# Designing a minibinder against bacterial ribonuclease P protein

The target was the protein component of bacterial ribonuclease P, the enzyme that trims the 5′ leader from precursor tRNA. Its site comprised an exposed sheet and the helices and loops around it, where hydrophobic side chains lay among many arginines and lysines.

Target sequence: MKLSRLRGRKICDRVQHKGAVWKGATFVIRWLPGPPHHPAADPQERAVYAGTLASSKLHKSAVKRNRMRRRCREALRTELRLLQDISTMQLLLFPRSRSLTCDFADIQADVRRFLSVVSHGSKK

Starting binder, 64 residues: QLSPSEYSMALFLAADEILDERNGPSDVLDEDSPEFQAVLAALKAAGPEAVEDYDFDFDDEEEQ

In silico complex, binder last:
Amino acid sequence: MKLSRLRGRKICDRVQHKGAVWKGATFVIRWLPGPPHHPAADPQERAVYAGTLASSKLHKSAVKRNRMRRRCREALRTELRLLQDISTMQLLLFPRSRSLTCDFADIQADVRRFLSVVSHGSKK
Amino acid sequence: QLSPSEYSMALFLAADEILDERNGPSDVLDEDSPEFQAVLAALKAAGPEAVEDYDFDFDDEEEQ
């Protein structure tokens, strides 16, 4: 499954206001089914459109915030590569502080748990 | 200054953090619960200063 960037503040605002919530040990996600309403979105391509956001409240150091965002995005990428059955969706991912120092496998496990929920929810 | 959508994101995250402090860490979030909504309302009533620490970087730009 391809991982693409979720782009644009208006698109992210829609996911924040209308998206379903999922919380794990290492991050929180808000997500919506379907592609973003954006000219760059290819309607023939199935992809997960993801934005990763961290605030100064999560950590004062921008380097550490960027590390948490990168670790979570890479966990998404590695788990999505293993799957073909995930429907196109949009998501915002908010790292939790544990994502800074936990084993990368713990973040991957959270991604698997989230994707399991989305697969069952997408049947409805 | 936070945009309206960043403010909404900040309120959401702050409310969840307050509940984790009150009830202990949790891997469950029900934004529709009365407790979550009460904390969210209290944060809104406190004004934007309550979440002024939130400064979001969006992933709009590729690093190359």

All structures and binding effects here were computed, and none has been tested experimentally. Each round added substitutions to the parent sequence, meaning the best design up to that point, and was compared with it.

## The binder's first helix and its loops

Round 1 introduced S5L+D53I, in the first helix and a distant loop respectively. The starting binder had no reliable placement on the target, so neither old residue had assignable contacts. Predicted binding improved, and the variant became the parent sequence. Leu5 packed against target Cys12, Asp13 and Gln16, while Ile53 lay against target Lys57 and made a backbone hydrogen bond to target Ser56. The added nonpolar surface plausibly anchored two separate parts of the binder, though the credit could not be divided.

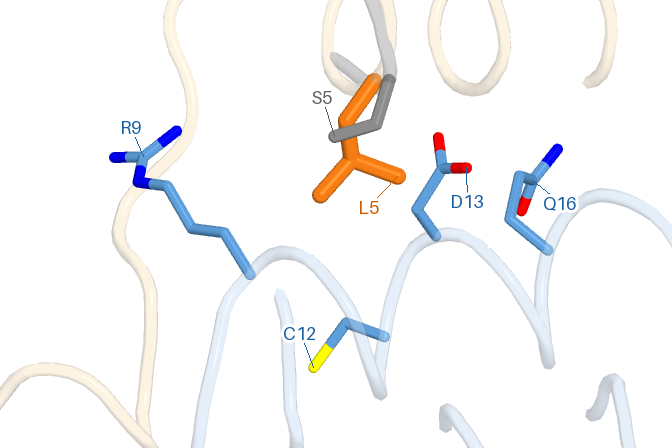
S5L beside target Arg9, Cys12, Asp13 and Gln16, with the old side chain gray, the new one orange and target residues blue. Each close-up shows one of several predicted models, with close polar atoms joined by dashes; the discussion ignores those that don't recur across predictions.

Round 2 tested F12W+D55S. Binder Phe12 had rested on target Val21, Val28 and Arg30, and Asp55 had hydrogen-bonded to target Ser56 through the backbone. Predicted affinity decreased relative to the parent sequence, which was kept. No convincing pose remained. The indole may have been too large for that patch of sheet, or serine may have altered the loop's conformation.

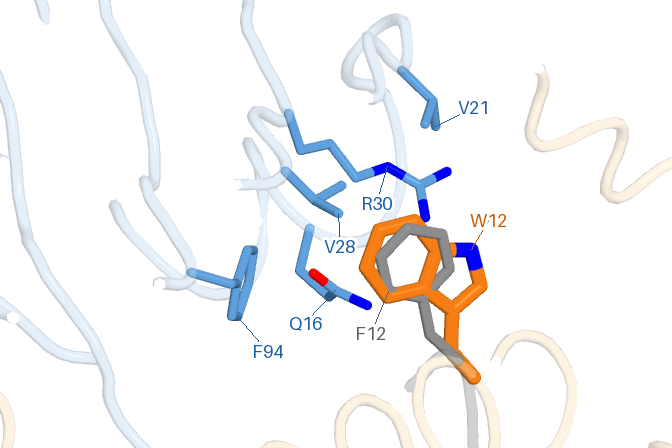
F12W with target Val21, Val28, Arg30 and Phe94.

In round 3, S26Y+E31I changed the binder's middle loop. Ser26 had made backbone hydrogen bonds with target Lys23 and Arg96, while Glu31 had packed on target Val21 and paired with Arg30. The variant was predicted to associate less readily and was dropped. Its placement became uncertain. Isoleucine could not preserve the salt bridge, and tyrosine may have crowded the loop.

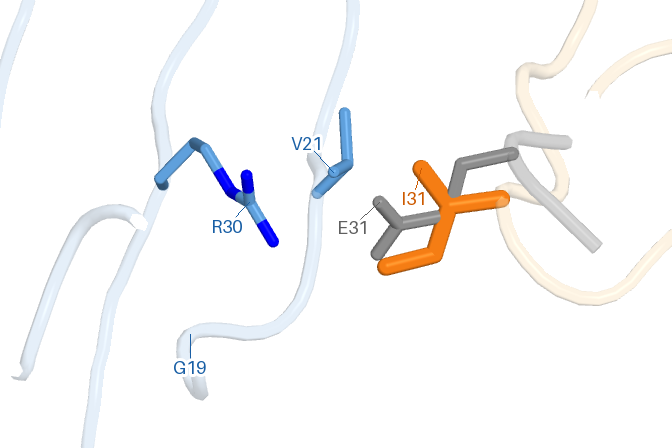
E31I with target Gly19, Val21 and Arg30.

Round 4 combined D27E+F56V. Binder Asp27 had lain against target Gly24 and Ala25 and formed a salt bridge with Arg96, and Phe56 had touched target Ser55. Versus the parent sequence, the pair bound worse in the prediction and was discarded. The model gave no dependable pose. Glutamate kept the charge, but its extra methylene may have fitted poorly against that target loop; valine's share was unresolved.

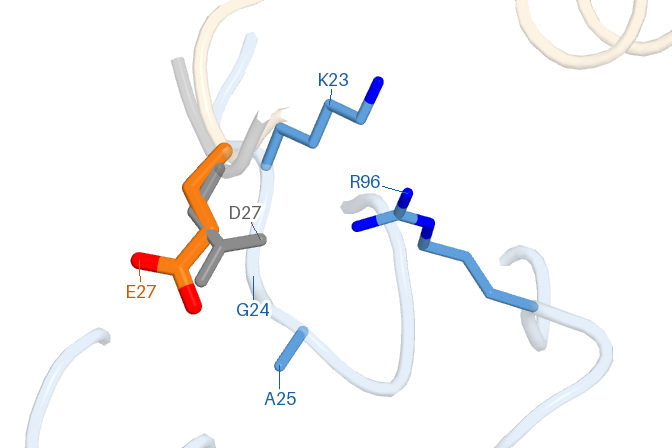
D27E with target Lys23, Gly24, Ala25 and Arg96.

Round 5 brought F12I+D60S, replacing the ring over target Val21, Val28 and Arg30 and an aspartate that had touched target Arg7. The computed hold on the target became far looser, so the parent sequence stayed. No clear binding mode emerged. Together with round 2, this suggested that phenylalanine's size and flat shape suited position 12, although both rounds also removed an acid.

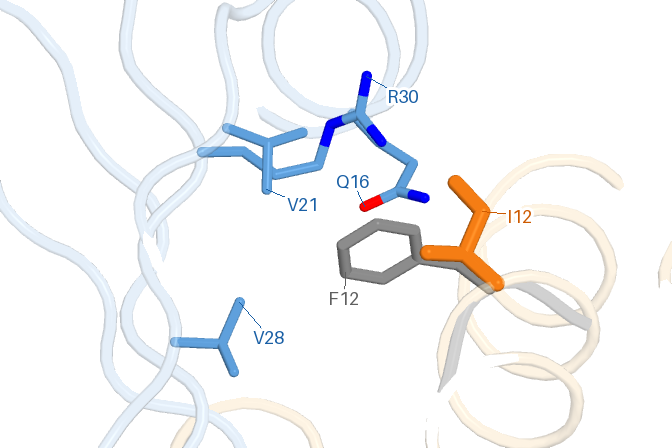
F12I with target Gln16, Val21, Val28 and Arg30.

Round 6 made the substitutions L29F+I53L+F56I. Binder Leu29 had contacted target Val21 and Lys23, Ile53 had engaged target Ser56 and Lys57, and Phe56 had met target Ser55. Bearing these changes, the binder was predicted to bind much less strongly and was set aside. It had no settled pose. All three positions stayed hydrophobic, so shape probably mattered.

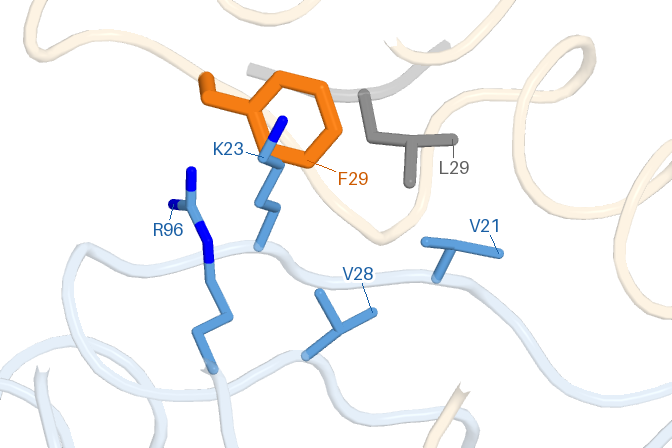
L29F with target Val21, Lys23, Val28 and Arg96.

In round 7, L5S+I53G replaced the side chains lying on target Cys12, Asp13 and Gln16 and on target Lys57. Predicted binding worsened, and the parent sequence was retained. As at the start, the binder could not be reliably placed. This supported the reading that nonpolar bulk at one or both positions helped anchor it.

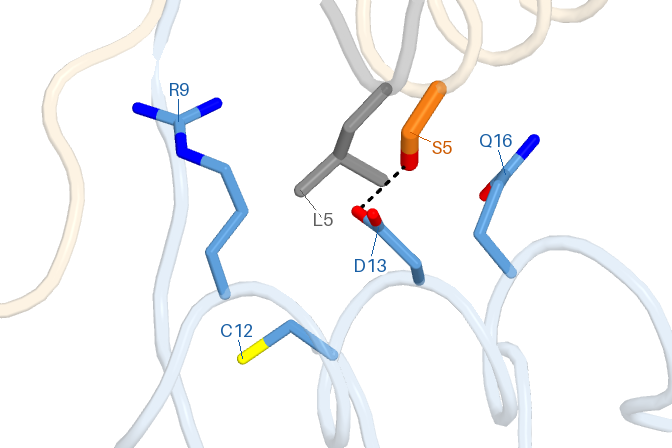
L5S with target Arg9, Cys12, Asp13 and Gln16.

## The target's central strand and nearby basic residues

Round 8 tested M9D+Y54S+F56Y. Binder Met9 had reached target Gln16, Leu53 and Phe94, Tyr54 had lain on target Ser55 and Lys57, and Phe56 had touched target Ser55. Computed affinity fell sharply, and the variant was rejected. It lacked a defined pose. Burying a carboxylate against leucine and phenylalanine was probably costly, even on a basic target, though either aromatic substitution could have contributed.

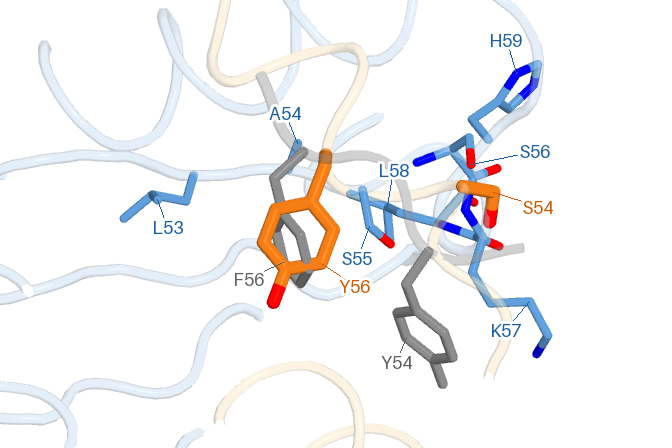
F56Y and Y54S along target Leu53, Ala54, Ser55, Ser56 and Lys57.

Round 9 introduced V28S+D57Q. Binder Val28 had only grazed target Lys23, whereas Asp57 had made a backbone hydrogen bond with target Ala54, a salt bridge with Arg65 and a contact with Arg69. The variant was expected to associate less readily and was not kept. Its pose was indeterminate. Losing a negative charge beside the arginines seemed the likelier cause.

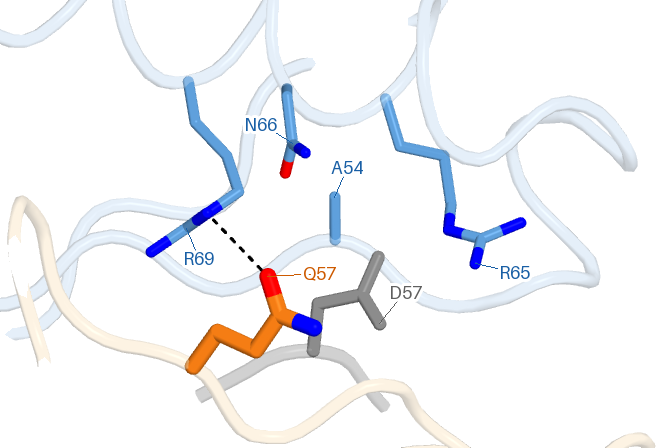
D57Q with target Ala54, Arg65, Asn66 and Arg69.

Round 10 combined D20E+D55K+D57E. Binder Asp20 had paired with target Lys23 and Arg96, Asp55 had bonded through its backbone to target Ser56, and Asp57 had engaged target Ala54, Arg65 and Arg69. The variant bound better in the prediction and became the parent sequence.

Glu20 kept its salt bridges and Lys55 its backbone bonds, which suggested that position 55 did not need an acid. Glu57 retained the bond to target Ala54 and now formed salt bridges with both Arg65 and Arg69, plausibly through its longer reach. Binder Phe56 also gained packing on target Leu53 and Phe94. No substitution could be credited alone.

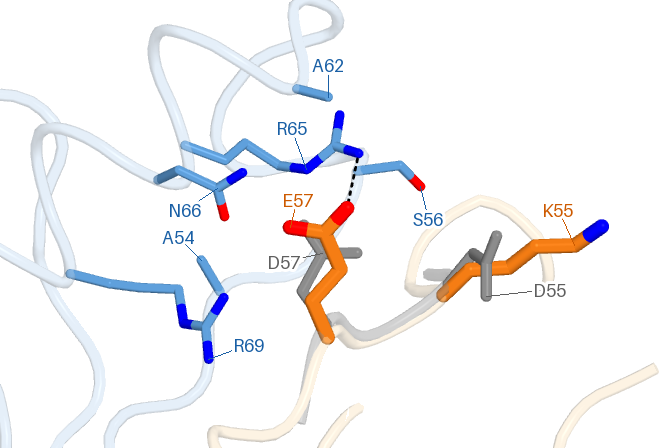
D57E and D55K with target Ala54, Ser56, Arg65 and Arg69.

## The helix across the target's sheet

In round 11, L5V+D16S replaced the leucine lying on target Arg9, Cys12, Asp13 and Gln16 and an aspartate paired with target Lys23. The modeled grip was much looser, leaving the parent sequence in place. No trustworthy pose was found. Valine offered less reach, serine lacked the charge, and both generally favor helices less than leucine does.

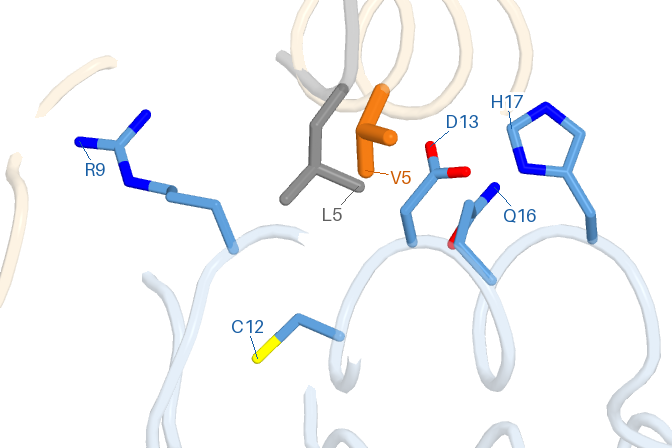
L5V with target Arg9, Cys12, Asp13, Gln16 and His17.

Round 12 tested F12I+E17Q. Binder Phe12 had covered target Val21, Val28 and Arg30, and Glu17 had formed a salt bridge with target Lys57. With these substitutions the binder was predicted to bind far less strongly, and neither was carried forward.

Here a pose survived. Ile12 merely brushed target Val21 and Arg30, and Gln17 scarcely reached target Lys57. Binder Ser8 lost its hydrogen bond to target His17, Tyr54 its packing on target Ser55, and Lys55 a backbone bond to target Ser56. New contacts, from binder Glu6 to target Arg9 and from Phe58 to target Cys12, apparently did not compensate. Isoleucine seemed unable to cover the sheet as the ring had, consistent with round 5.

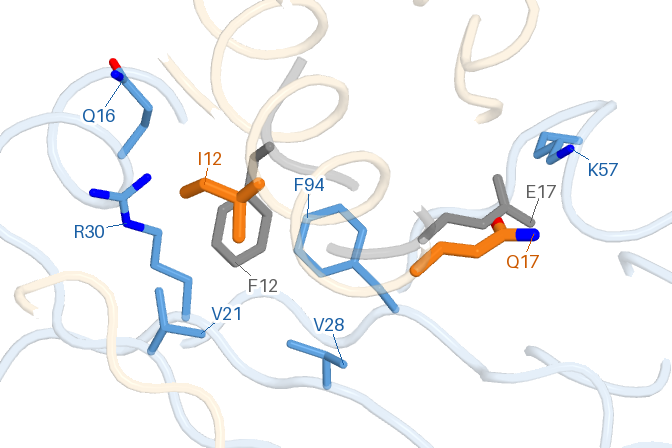
F12I and E17Q with target Val21, Val28, Arg30 and Lys57.

Round 13 made E20F+E61D. Binder Glu20 had paired with target Lys23 and Arg96, while Glu61 had no persistent partner. Predicted binding worsened greatly, and the parent sequence stood. The complex lost its defined arrangement. Since both aspartate and glutamate had made those salt bridges, removing the charge at position 20 was the probable cause.

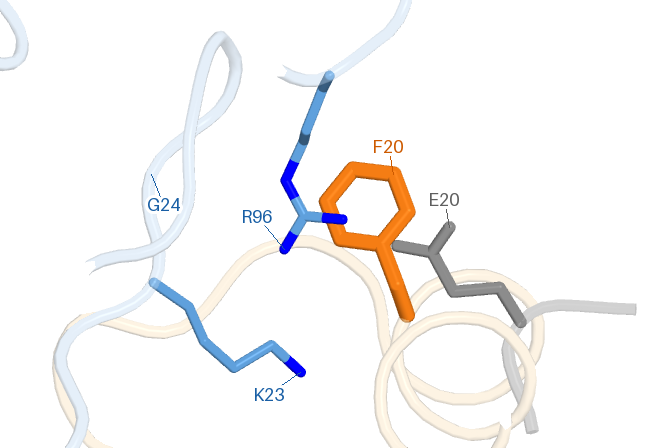
E20F with target Lys23, Gly24 and Arg96.

## The binder's loops and the helix beside them

Round 14 introduced D27H+E57Y+F58Y. Binder Asp27 had paired with target Arg96, and Glu57 with target Arg65 and Arg69. Phe58 had packed on target Arg9 and Leu53, with a backbone bond to Arg69. Computed affinity dropped steeply, so the variant was discarded. It could not be placed with confidence. Removing both acids probably left those arginines poorly matched, echoing round 9.

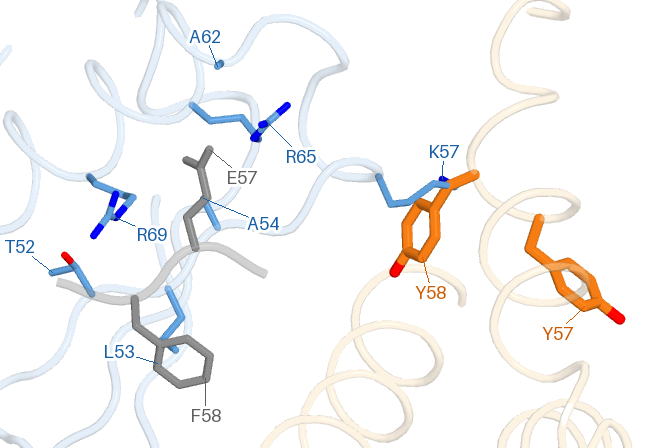
E57Y and F58Y with target Leu53, Ala54, Arg65 and Arg69.

Round 15 tested Y54W+F56V. Binder Tyr54 had lain on target Ser55 and Lys57, and Phe56 on target Leu53, Ala54, Ser55 and Phe94. The variant was predicted to associate far more readily and became the parent sequence.

Trp54 packed on target Lys57, as binder Glu17 now did too, and Val56 covered target Leu53, Ala54 and Ser55 without reaching Phe94. Backbone bonds from binder Lys55 to target Ser56 and from Phe58 to target Arg69 were lost, along with a contact between Asp59 and target Gly51. The contacts alone did not explain so large a gain. An indole may have suited lysine's aliphatic stem, and valine an extended backbone. F56V had also appeared in round 4, so either D27E was responsible there or valine's effect depended on its neighbors.

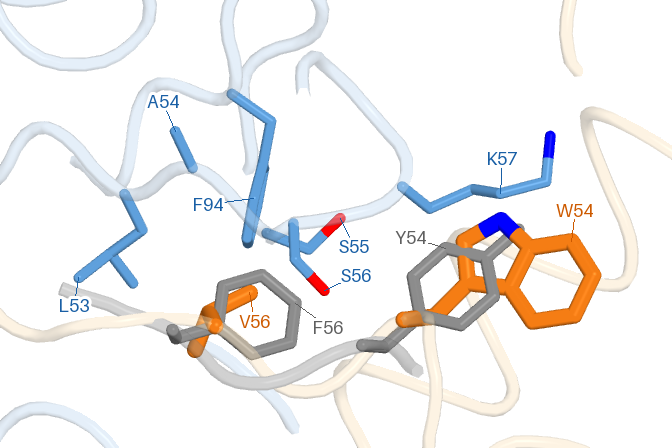
F56V and Y54W with target Leu53, Ala54, Ser55, Lys57 and Phe94.

In round 16, L13F+E17D altered the binder leucine touching target Phe94 and the glutamate that packed and paired with target Lys57. Against the parent sequence, the variant bound much worse in the prediction and was dropped. No reliable pose remained. The ring may have crowded Phe94, and aspartate may have been too short to reach the lysine.

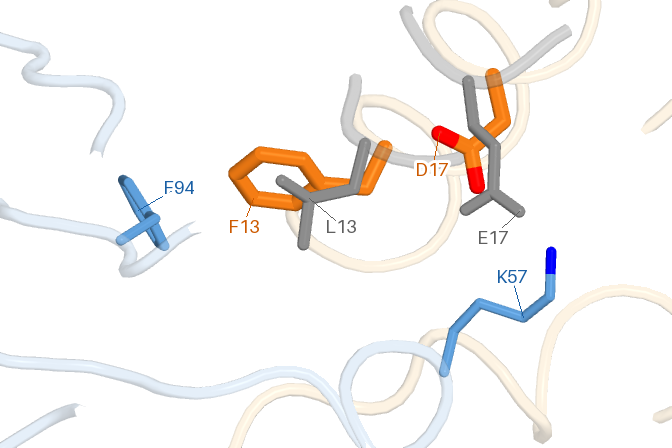
L13F and E17D with target Lys57 and Phe94.

Round 17 combined M9L+V56M. Binder Met9 had nestled among target Gln16, Leu53, Leu92 and Phe94, and Val56 had lain along target Leu53, Ala54 and Ser55. The predicted hold became far looser, and the parent sequence was kept. The binding mode was again unresolved. Branched leucine may have fitted less well than flexible methionine at position 9, or methionine may have disturbed the packing at 56.

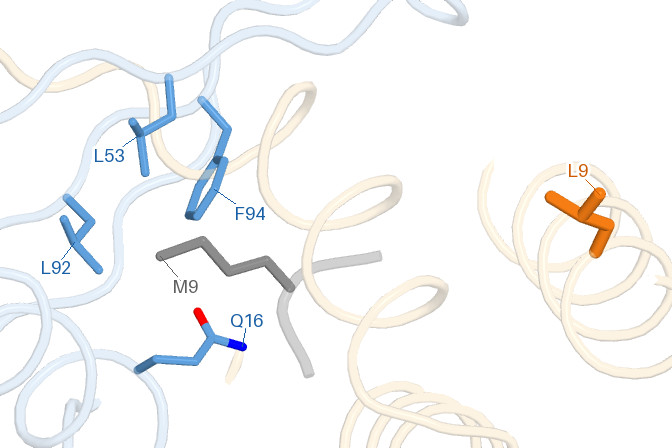
M9L with target Gln16, Leu53, Leu92 and Phe94.

## The whole interface

The best design came from round 15 and carried S5L+D20E+D53I+Y54W+D55K+F56V+D57E. It had a confidently modeled interface and was predicted to bind far better than the starting binder.

Final sequence: QLSPLEYSMALFLAADEILEERNGPSDVLDEDSPEFQAVLAALKAAGPEAVEIWKVEFDDEEEQ

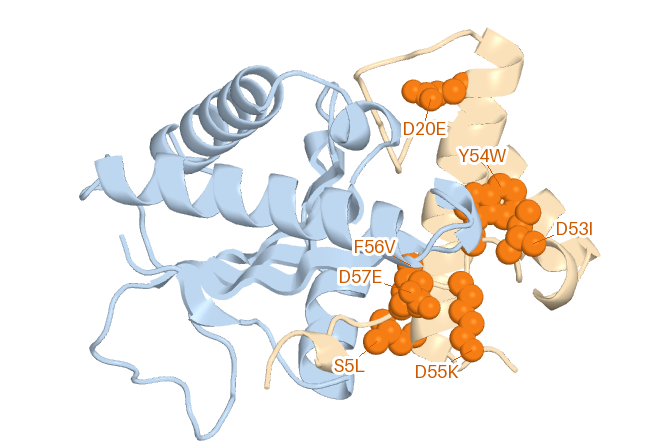
The final complex, with the target pale blue, the binder pale orange and side chains that differ from the start as orange spheres.

Because substitutions always came in groups, preferences at single positions remained inferences. The predictions favored a closely fitted hydrophobic face on the binder's helix: Leu5 against the target helix bearing Cys12, Met9 over target Leu53, Leu92 and Phe94, Phe12 over target Val21 and Val28, and Leu13 on target Phe94. In the distant loop they favored Ile53 and Trp54 against target Lys57, with compact Val56 and aromatic Phe58 on target Leu53.

Around that core they favored acids facing the target's basic residues: Asp16 toward Lys23, Glu20 toward Lys23 and Arg96, Asp27 toward Arg96, Glu31 toward Arg30, Glu17 toward Lys57 and Glu57 toward Arg65. They argued against neutralizing those acids, placing charge at binder position 9, shrinking Leu5, or assuming that one hydrophobic side chain could stand in for another at positions 9, 12 and 13.